# Mutating a nanobody against antibiotic biosynthesis monooxygenase

The target is an antibiotic biosynthesis monooxygenase from Alphaproteobacteria, or possibly one domain of it.

Target sequence: MGLHQDARYVVIFKSRIKPEVPGYYELADDLEQLAMDEFRCVARENFRNPNREGVSLSYWQSLDDIKAWKEAAKHRMAHKIGSERWYEDYALEICEIHRSYQMGDHDLG

Starting nanobody, numbered sequentially along the chain: EVQLVESGGGLVQAGGSLRLSCVASGITSISNNMAWYRQPPGNERDWVATILRGVLLYADSVKGRFTVSRDNAKNTLYLQMNSLEPEDTATYYCWDFWRDIWGQGTLVTVSS

Backbone model:
């Protein structure tokens, strides 16, 4: 969990998945790789607790890249497979990173 | 150039079976991320089934009656349709949703 110094934006995707989600992790992995390889996603971090609640963080340099990625992901997911089969609930926020620092950073910098 | 061609459609009586084929050309192996859709006459395309890295997903309306399989040596995705009903009448399409390539469709007509 380090800083992503080339990023200006973070997309926060919060979700609660259903108890059984066949295909979810497979597609999510493929989409994550696509974002990194072809849509200029800088980095991603994913967390999920034992109660099926999760957060996916993706880091980007521009809002245009995020928009292009969202369209590509929507297009590649049959809409009925994603929201109808995998999620109980979800929310998404797009945030601009104002300031970053980490443990051990020199405060004068 | 990657192309998908469906075949195997036709007229069948209710309760019958058909196997549809979707042959991919222009690549060495069929994609891991493929789907079957169908378009009933006068209606929108509806999702039927998906294969994701070998994980099989089916619409509730076809679960237990339809089975997806593939033959990598032939670059072919199959849809086995059993216990066909008149509401299964539609043009069936295969879709490589990773490359965003659709086949031309094959018509299935189920008579009562």
């Amino acid at each position: 969990m380090g800083l992503h110094q080339d990023a200006r934006y973070v997309v926060i995707f919060k979700s609660r998945i259903k108890p059984e989600v066949p295909g979810y992790y497979e597609l999510a992995d493929d989409l994550e790789q696509l974002a990194m390889d072809e849509f200029r996603c800088v980095a991603r971090e994913n967390f999920r607790n034992p109660n099926r609640e999760g957060v996916s963080l993706s880091y980007w340099q521009s809002l245009d890249d995020i928009k292009a990625w969202k369209e590509a992901a929507k297009h590649r997911m049959a809409h009925k497979i994603g929201s109808e089969r995998w999620y109980e609930d979800y929310a998404l926020e797009i945030c601009e990173i104002h300031r970053s620092y980490q443990m051990g950073d020199h405060d004068l910098g | 150039e990657v192309q998908l061609v469906e075949s195997g459609g036709g007229l069948v009586q209710a309760g019958g079976s058909l196997r549809l084929s979707c042959v991919a050309s222009g690549i060495t192996s069929i994609s891991n991320n493929m789907a079957w859709y169908r378009q009933p006459p006068g209606n929108e395309r509806d999702w039927v089934a998906t294969i994701l890295r070998g994980v099989l997903l089916y619409a509730d309306s076809v679960k237990g009656r339809f089975t997806v399989s593939r033959d990598n040596a032939k670059n072919t995705l199959y849809l086995q349709m059993n216990s066909l009903e008149p509401e299964d009448t539609a043009t069936y399409y295969c879709w490589d949703f990773w490359r965003d390539i659709w086949g031309q469709g094959t018509l299935v007509t189920v008579s009562s």

All structures and binding effects described here are computed estimates that only experiments could confirm.

## Round 1: W95->Y

With W95->Y in CDR3, the design ranks about level with the starting nanobody, which remains the incumbent, or best design so far. The tryptophan only grazes target H75, whereas the tyrosine rests against target H79 and hydrogen-bonds to it. Elsewhere, binder L52 loses contact with target W86, so gain and loss may cancel.

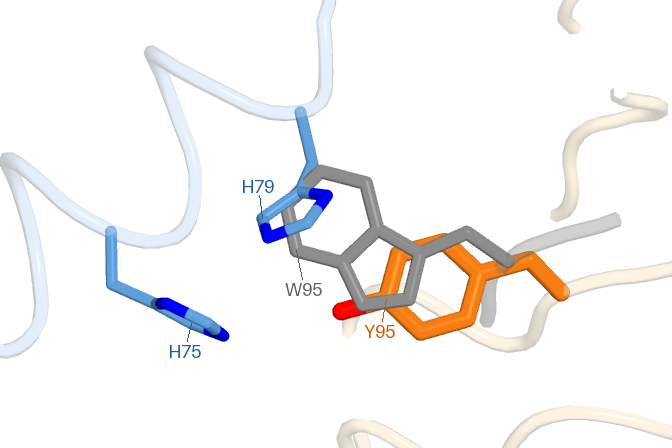
W95->Y beside target H75 and H79, with the old side chain in gray, the new one in orange and target residues in blue. Here and below, any dashes link polar atoms that lie close in one sampled model; the text counts only contacts that most of the models share.

## Round 2: L57->I

The CDR2 mutation L57->I leaves the ranking essentially unchanged and is not kept. Leucine touches target P22 and I81, while isoleucine, which branches closer to the backbone, retains only P22. The contact between this position and target I81 therefore seems to contribute little.

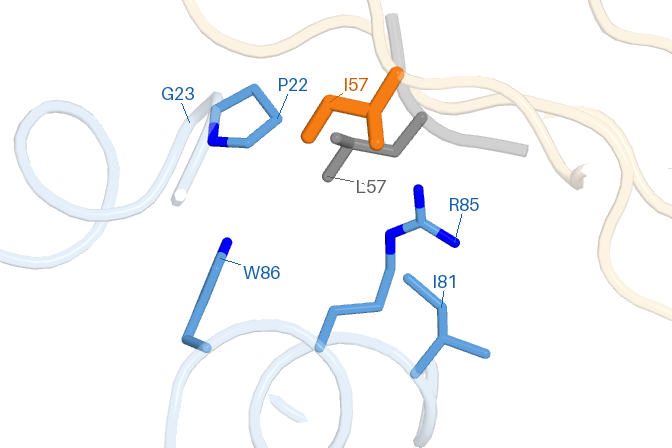
L57->I with target P22, G23, I81, R85 and W86.

## Round 3: Y58->N/D100->Y

Pairing Y58->N in CDR2 with D100->Y in CDR3 has little effect on predicted affinity, and the incumbent stays. Binder position 58 hydrogen-bonds to target R85 through the backbone, a bond that survives the change of side chain. At position 100, tyrosine stays against target H75 but trades the aspartate's hydrogen bond there for a bond and contact with target R76. Binder W98 also reaches target L27, yet these rearrangements bring no net advantage.

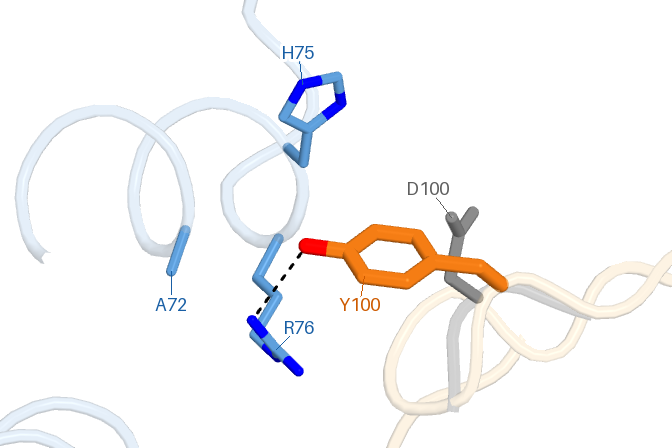
D100->Y with target A72, H75 and R76.

## Round 4: N33->R

N33->R in CDR1 ranks lower and is discarded. The asparagine hydrogen-bonds to target D30, so a positive arginine might seem a natural replacement. The mutant cannot be placed reliably on the target, however, and offers no contacts to interpret. One possibility is that this position cannot accommodate a long, charged side chain.

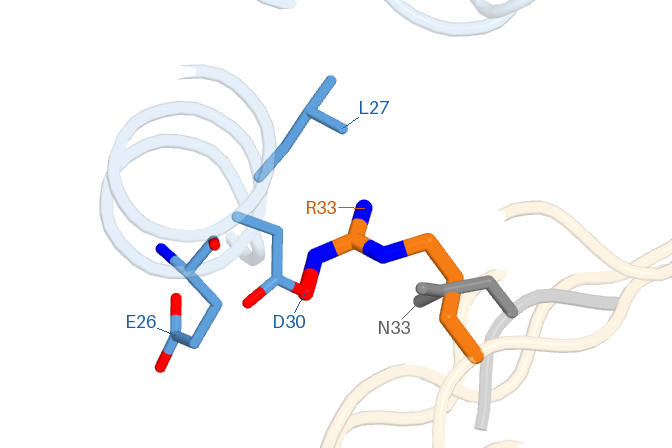
N33->R with target E26, L27 and D30.

## Round 5: L52->M/V55->M

The modelled interface deteriorates with L52->M/V55->M, and both CDR2 mutations are dropped. In the incumbent, binder L52 lies against target G23, L27 and W86, and binder V55 against target P22, G23 and E26. With two methionines, the binding geometry becomes uncertain. Compact, branched side chains may fit here better than long, flexible ones, although neither mutation can be blamed individually.

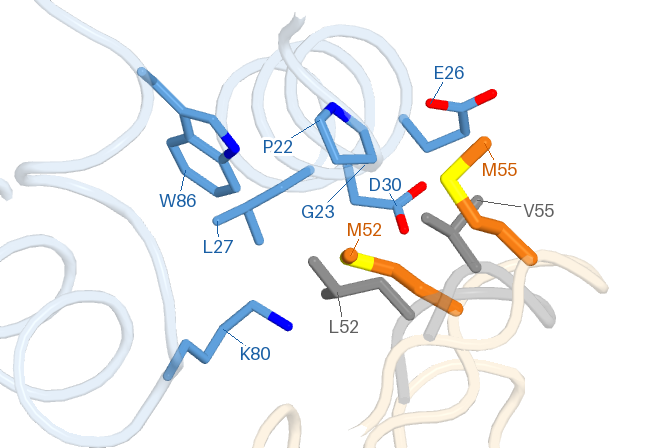
L52->M/V55->M amid target residues including P22, G23, E26, L27 and W86.

## Round 6: L52->F/W95->Y

L52->F/W95->Y is expected to reduce affinity, so the starting design stands. No dependable model shows what replaces the leucine's contacts with target G23, L27 and W86, or the tryptophan's slight touch on target H75. Because W95->Y alone is neutral in round 1, suspicion falls on the bulky phenylalanine.

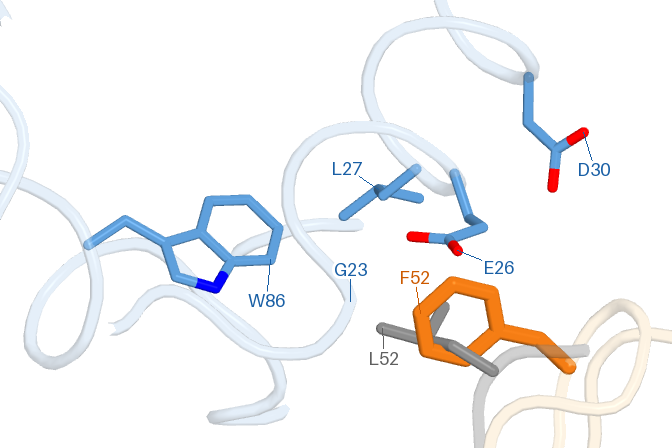
L52->F with target G23, E26, L27, D30 and W86.

## Round 7: N32->R

N32->R in CDR1 ranks far higher and becomes the incumbent. The asparagine has no consistent partner, whereas the arginine forms a salt bridge with D30 on a target helix.

The nanobody also shifts. Binder R53 gains a salt bridge to target D29, binder L52 meets target E26, and binder W95 meets target R76. In exchange, binder T50, L52 and V55 lose touch with target I81, W86 and P22, respectively. Better charge pairing with the acidic helix probably drives the gain. Placement matters, since arginine one position along has the opposite effect in round 4.

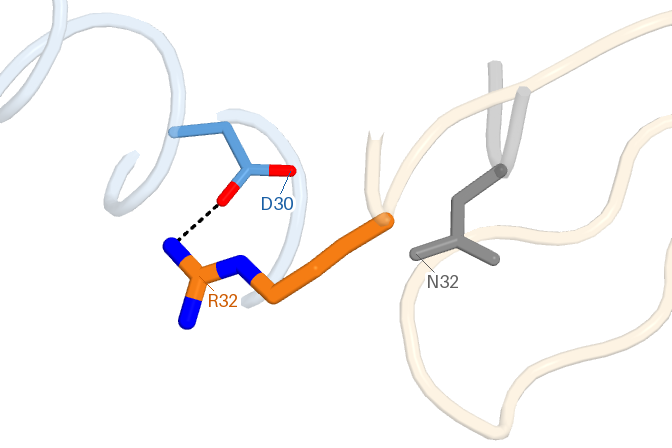
N32->R with target D30.

## Round 8: R32->K/L57->Q

With R32->K/L57->Q, the modelled interface deteriorates sharply, and the pair is rejected. The mutations replace the arginine that bridges to target D30 and the leucine that touches target P22, and the resulting complex is too uncertain to read. Lysine keeps the charge but lacks arginine's broad hydrogen-bonding group, while glutamine makes a hydrophobic position polar. Either or both could be responsible.

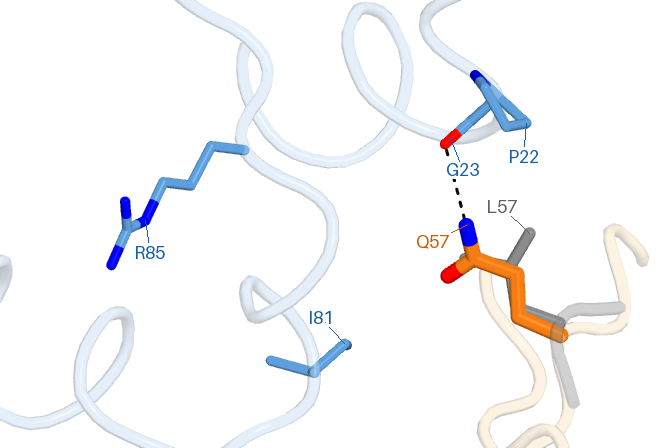
L57->Q with target P22, G23, I81 and R85.

## Round 9: D100->E

The CDR3 mutation D100->E ranks far lower, so aspartate stays. It hydrogen-bonds to target H75 and sits against both H75 and R76. Glutamate has the same charge and just one more methylene group, yet gives no reliable binding arrangement. The precise position of the charge may matter. Size alone is a doubtful explanation, because the larger tyrosine is tolerated in round 3, albeit before the nanobody shifts.

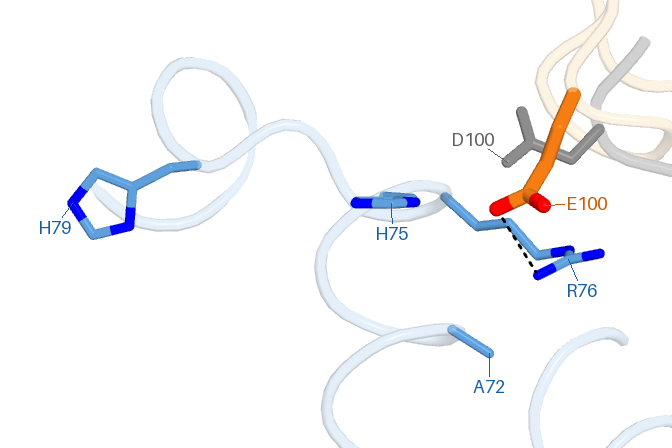
D100->E with target A72, H75, R76 and H79.

## Round 10: L52->F

On its own, L52->F is expected to reduce affinity greatly and is not adopted. Leucine now fits against target G23, E26 and L27, while the phenylalanine variant has no well-defined placement. This supports the suspicion from round 6 and suggests that a rigid aromatic ring is too bulky for the space.

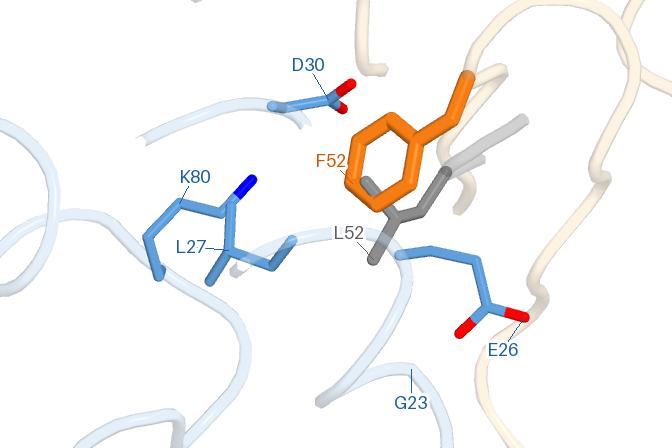
L52->F with target G23, E26, L27, D30 and K80.

## Round 11: W95->E/R99->Y

The CDR3 pair W95->E/R99->Y ranks lower, leaving the incumbent in place. Binder W95 lies against target R76 and H79, but glutamate merely brushes H79. Binder R99 has only a marginal contact with target R76, and tyrosine finds no lasting partner.

Binder V55 gains target P22 and G23, while binder L52 loses target E26 and binder W102 loses target H79. Removing the aromatic surface at position 95 is a plausible cause, given that tyrosine is tolerated there earlier, but the two mutations are not tested separately.

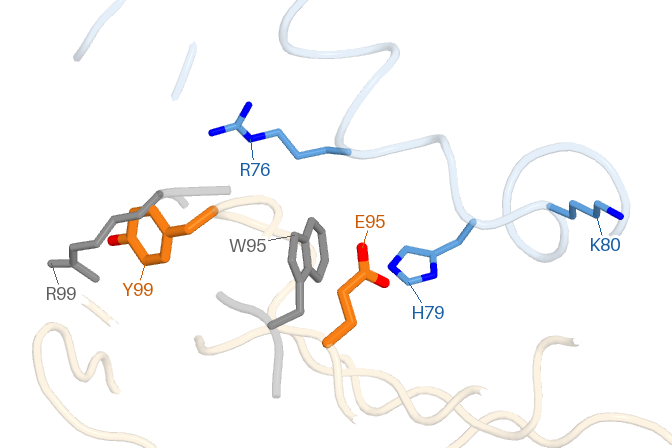
W95->E/R99->Y with target R76, H79 and K80.

## Round 12: L52->N/R53->H

L52->N/R53->H in CDR2 is expected to reduce affinity and is set aside. Asparagine exchanges the leucine's contacts with target G23, E26 and L27 for a hydrogen bond to target D30. Binder R53 lies along target E26 and D29 and forms salt bridges with D29 and D30, whereas the shorter, mostly neutral histidine only skims E26. The new hydrogen bond apparently cannot repay the combined loss of packing and charge pairing.

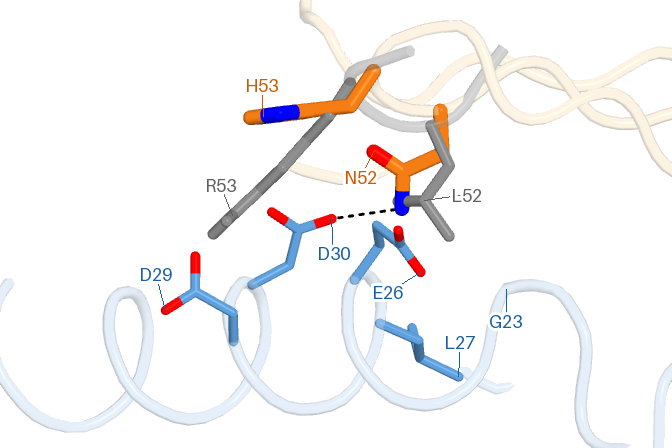
L52->N/R53->H with target G23, E26, L27, D29 and D30.

## Round 13: N33->L

With N33->L in CDR1, the modelled interface improves greatly, and the mutation joins R32 in the new incumbent. By this stage the asparagine makes only glancing contacts with target L27, D30 and K80. Leucine instead settles against target I81, pairing two hydrophobic side chains.

In the binder framework, Y37 moves its hydrogen bond from the backbone of target H79 to that of K80, and both Y37 and W47 gain contact with K80. The leucine thus seems to help seat this target loop against the nanobody.

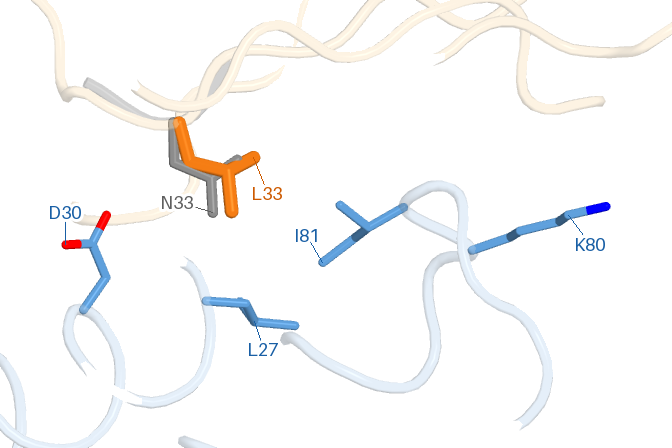
N33->L with target L27, D30, K80 and I81.

## Round 14: F97->V

F97->V in CDR3 ranks far lower and is discarded. The phenylalanine contacts target L27, D30, L31, L34 and R76 and makes a backbone hydrogen bond to R76. Valine instead touches target H79, with a backbone hydrogen bond to target H75.

The nanobody moves, and binder Y37 loses its hold on target H79 and K80. New contacts from binder V55, L57 and W95 to target P22, I81 and H75, respectively, do not compensate. The ring probably acts as a hydrophobic anchor that valine is too small to replace.

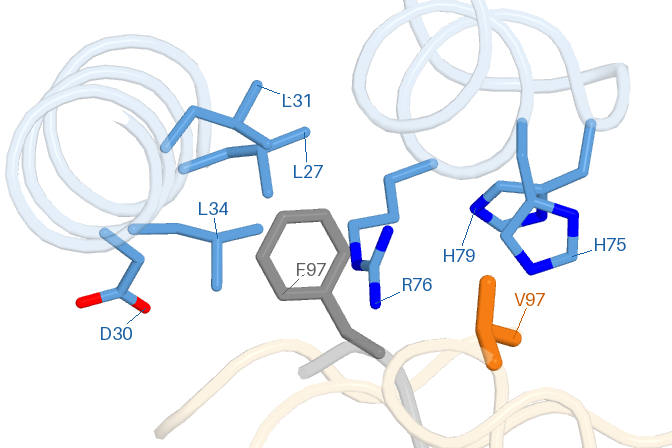
F97->V with target L27, D30, L31, L34, H75, R76 and H79.

## Round 15: L52->I/G54->E

L52->I/G54->E in CDR2 is expected to enhance affinity, and both mutations pass into the incumbent. Isoleucine keeps the leucine's contacts with target E26 and L27 but gives up G23. Binder position 54 has no persistent partner as either glycine or glutamate. The contacts do not explain the gain, and neither mutation can be credited alone.

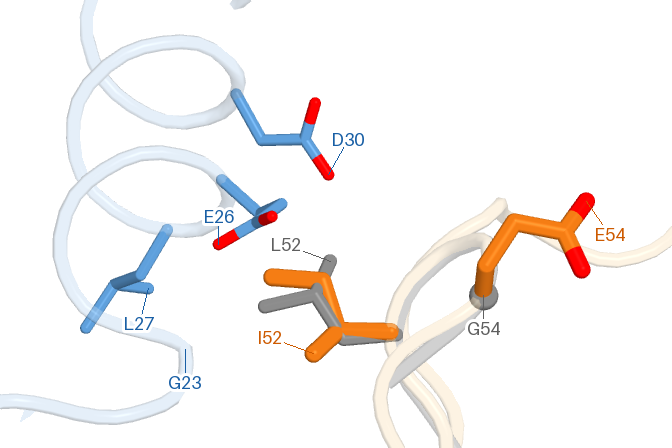
L52->I/G54->E with target G23, E26, L27 and D30.

## Round 16: T50->P/D100->Q

The modelled interface deteriorates severely with T50->P/D100->Q, so neither is retained. Binder T50 in CDR2 touches target I81 and hydrogen-bonds to its backbone, while binder D100 bonds to target H75 and leans on R76. The mutant's position on the target is unresolved. Proline removes a hydroxyl and may distort the strand, and glutamine has the length of the glutamate disfavored in round 9. Their separate effects are unknown.

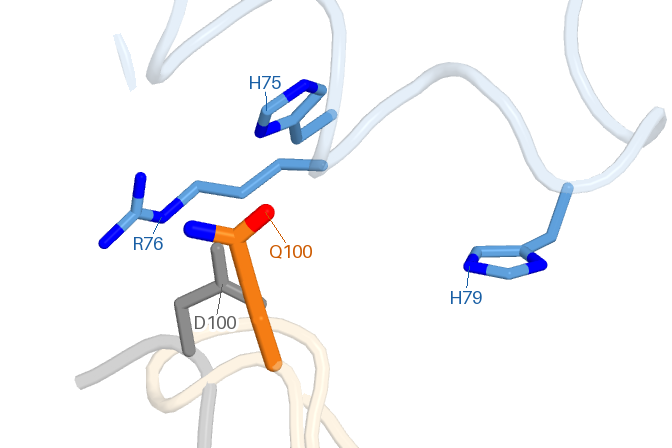
D100->Q with target H75, R76 and H79.

## Round 17: W98->M

W98->M in CDR3 ranks lower, and the incumbent holds. Tryptophan spreads across target Q33, L34, D37 and E38. Methionine preserves the backbone hydrogen bond to target R76 but covers only D30 and L34. Binder L57 gains target G82, while binder L33, Y37 and F97 lose target I81, H79 and D30, respectively. The broad indole ring may both cover the helix and steady the surrounding interface.

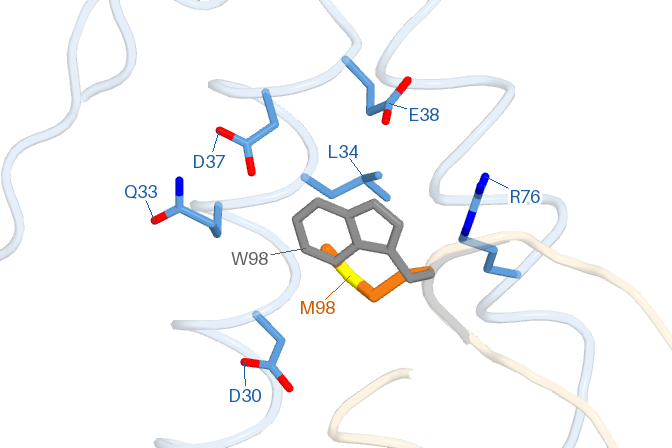
W98->M with target D30, Q33, L34, D37, E38 and R76.

## What this target wants from a binder

The best design comes from round 15. It carries N32->R/N33->L/L52->I/G54->E, ranks far higher than the start and has a confidently predicted interface.

Final sequence: EVQLVESGGGLVQAGGSLRLSCVASGITSISRLMAWYRQPPGNERDWVATIIREVLLYADSVKGRFTVSRDNAKNTLYLQMNSLEPEDTATYYCWDFWRDIWGQGTLVTVSS

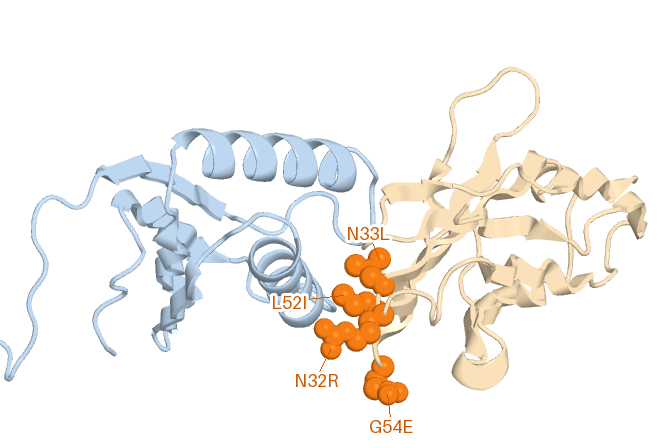
The final complex, with the target in pale blue, the binder in pale orange and side chains that differ from the start as orange spheres.

The predictions favor arginines at binder positions 32 and 53, facing the acidic patch formed by target D29 and D30. They also favor large aromatics in CDR3, with F97 against target L27, L31 and L34, W98 farther along that helix, and W95 beside target R76 and H79.

The target loop around K80 and I81 is best met by a hydrophobic leucine at binder position 33, supported by binder Y37, W47 and T50. Position 52 suits a branched aliphatic residue, with isoleucine ranking best in combination with E54. Aspartate is the residue to keep at position 100, next to target H75.

The predictions argue against arginine at binder position 33, phenylalanine at 52, glutamate at 100, and smaller side chains in place of the rings at 97 and 98. The largest predicted gains come from giving weakly engaged CDR1 positions a side chain that matches the nearby target surface, while leaving the aromatic anchors intact.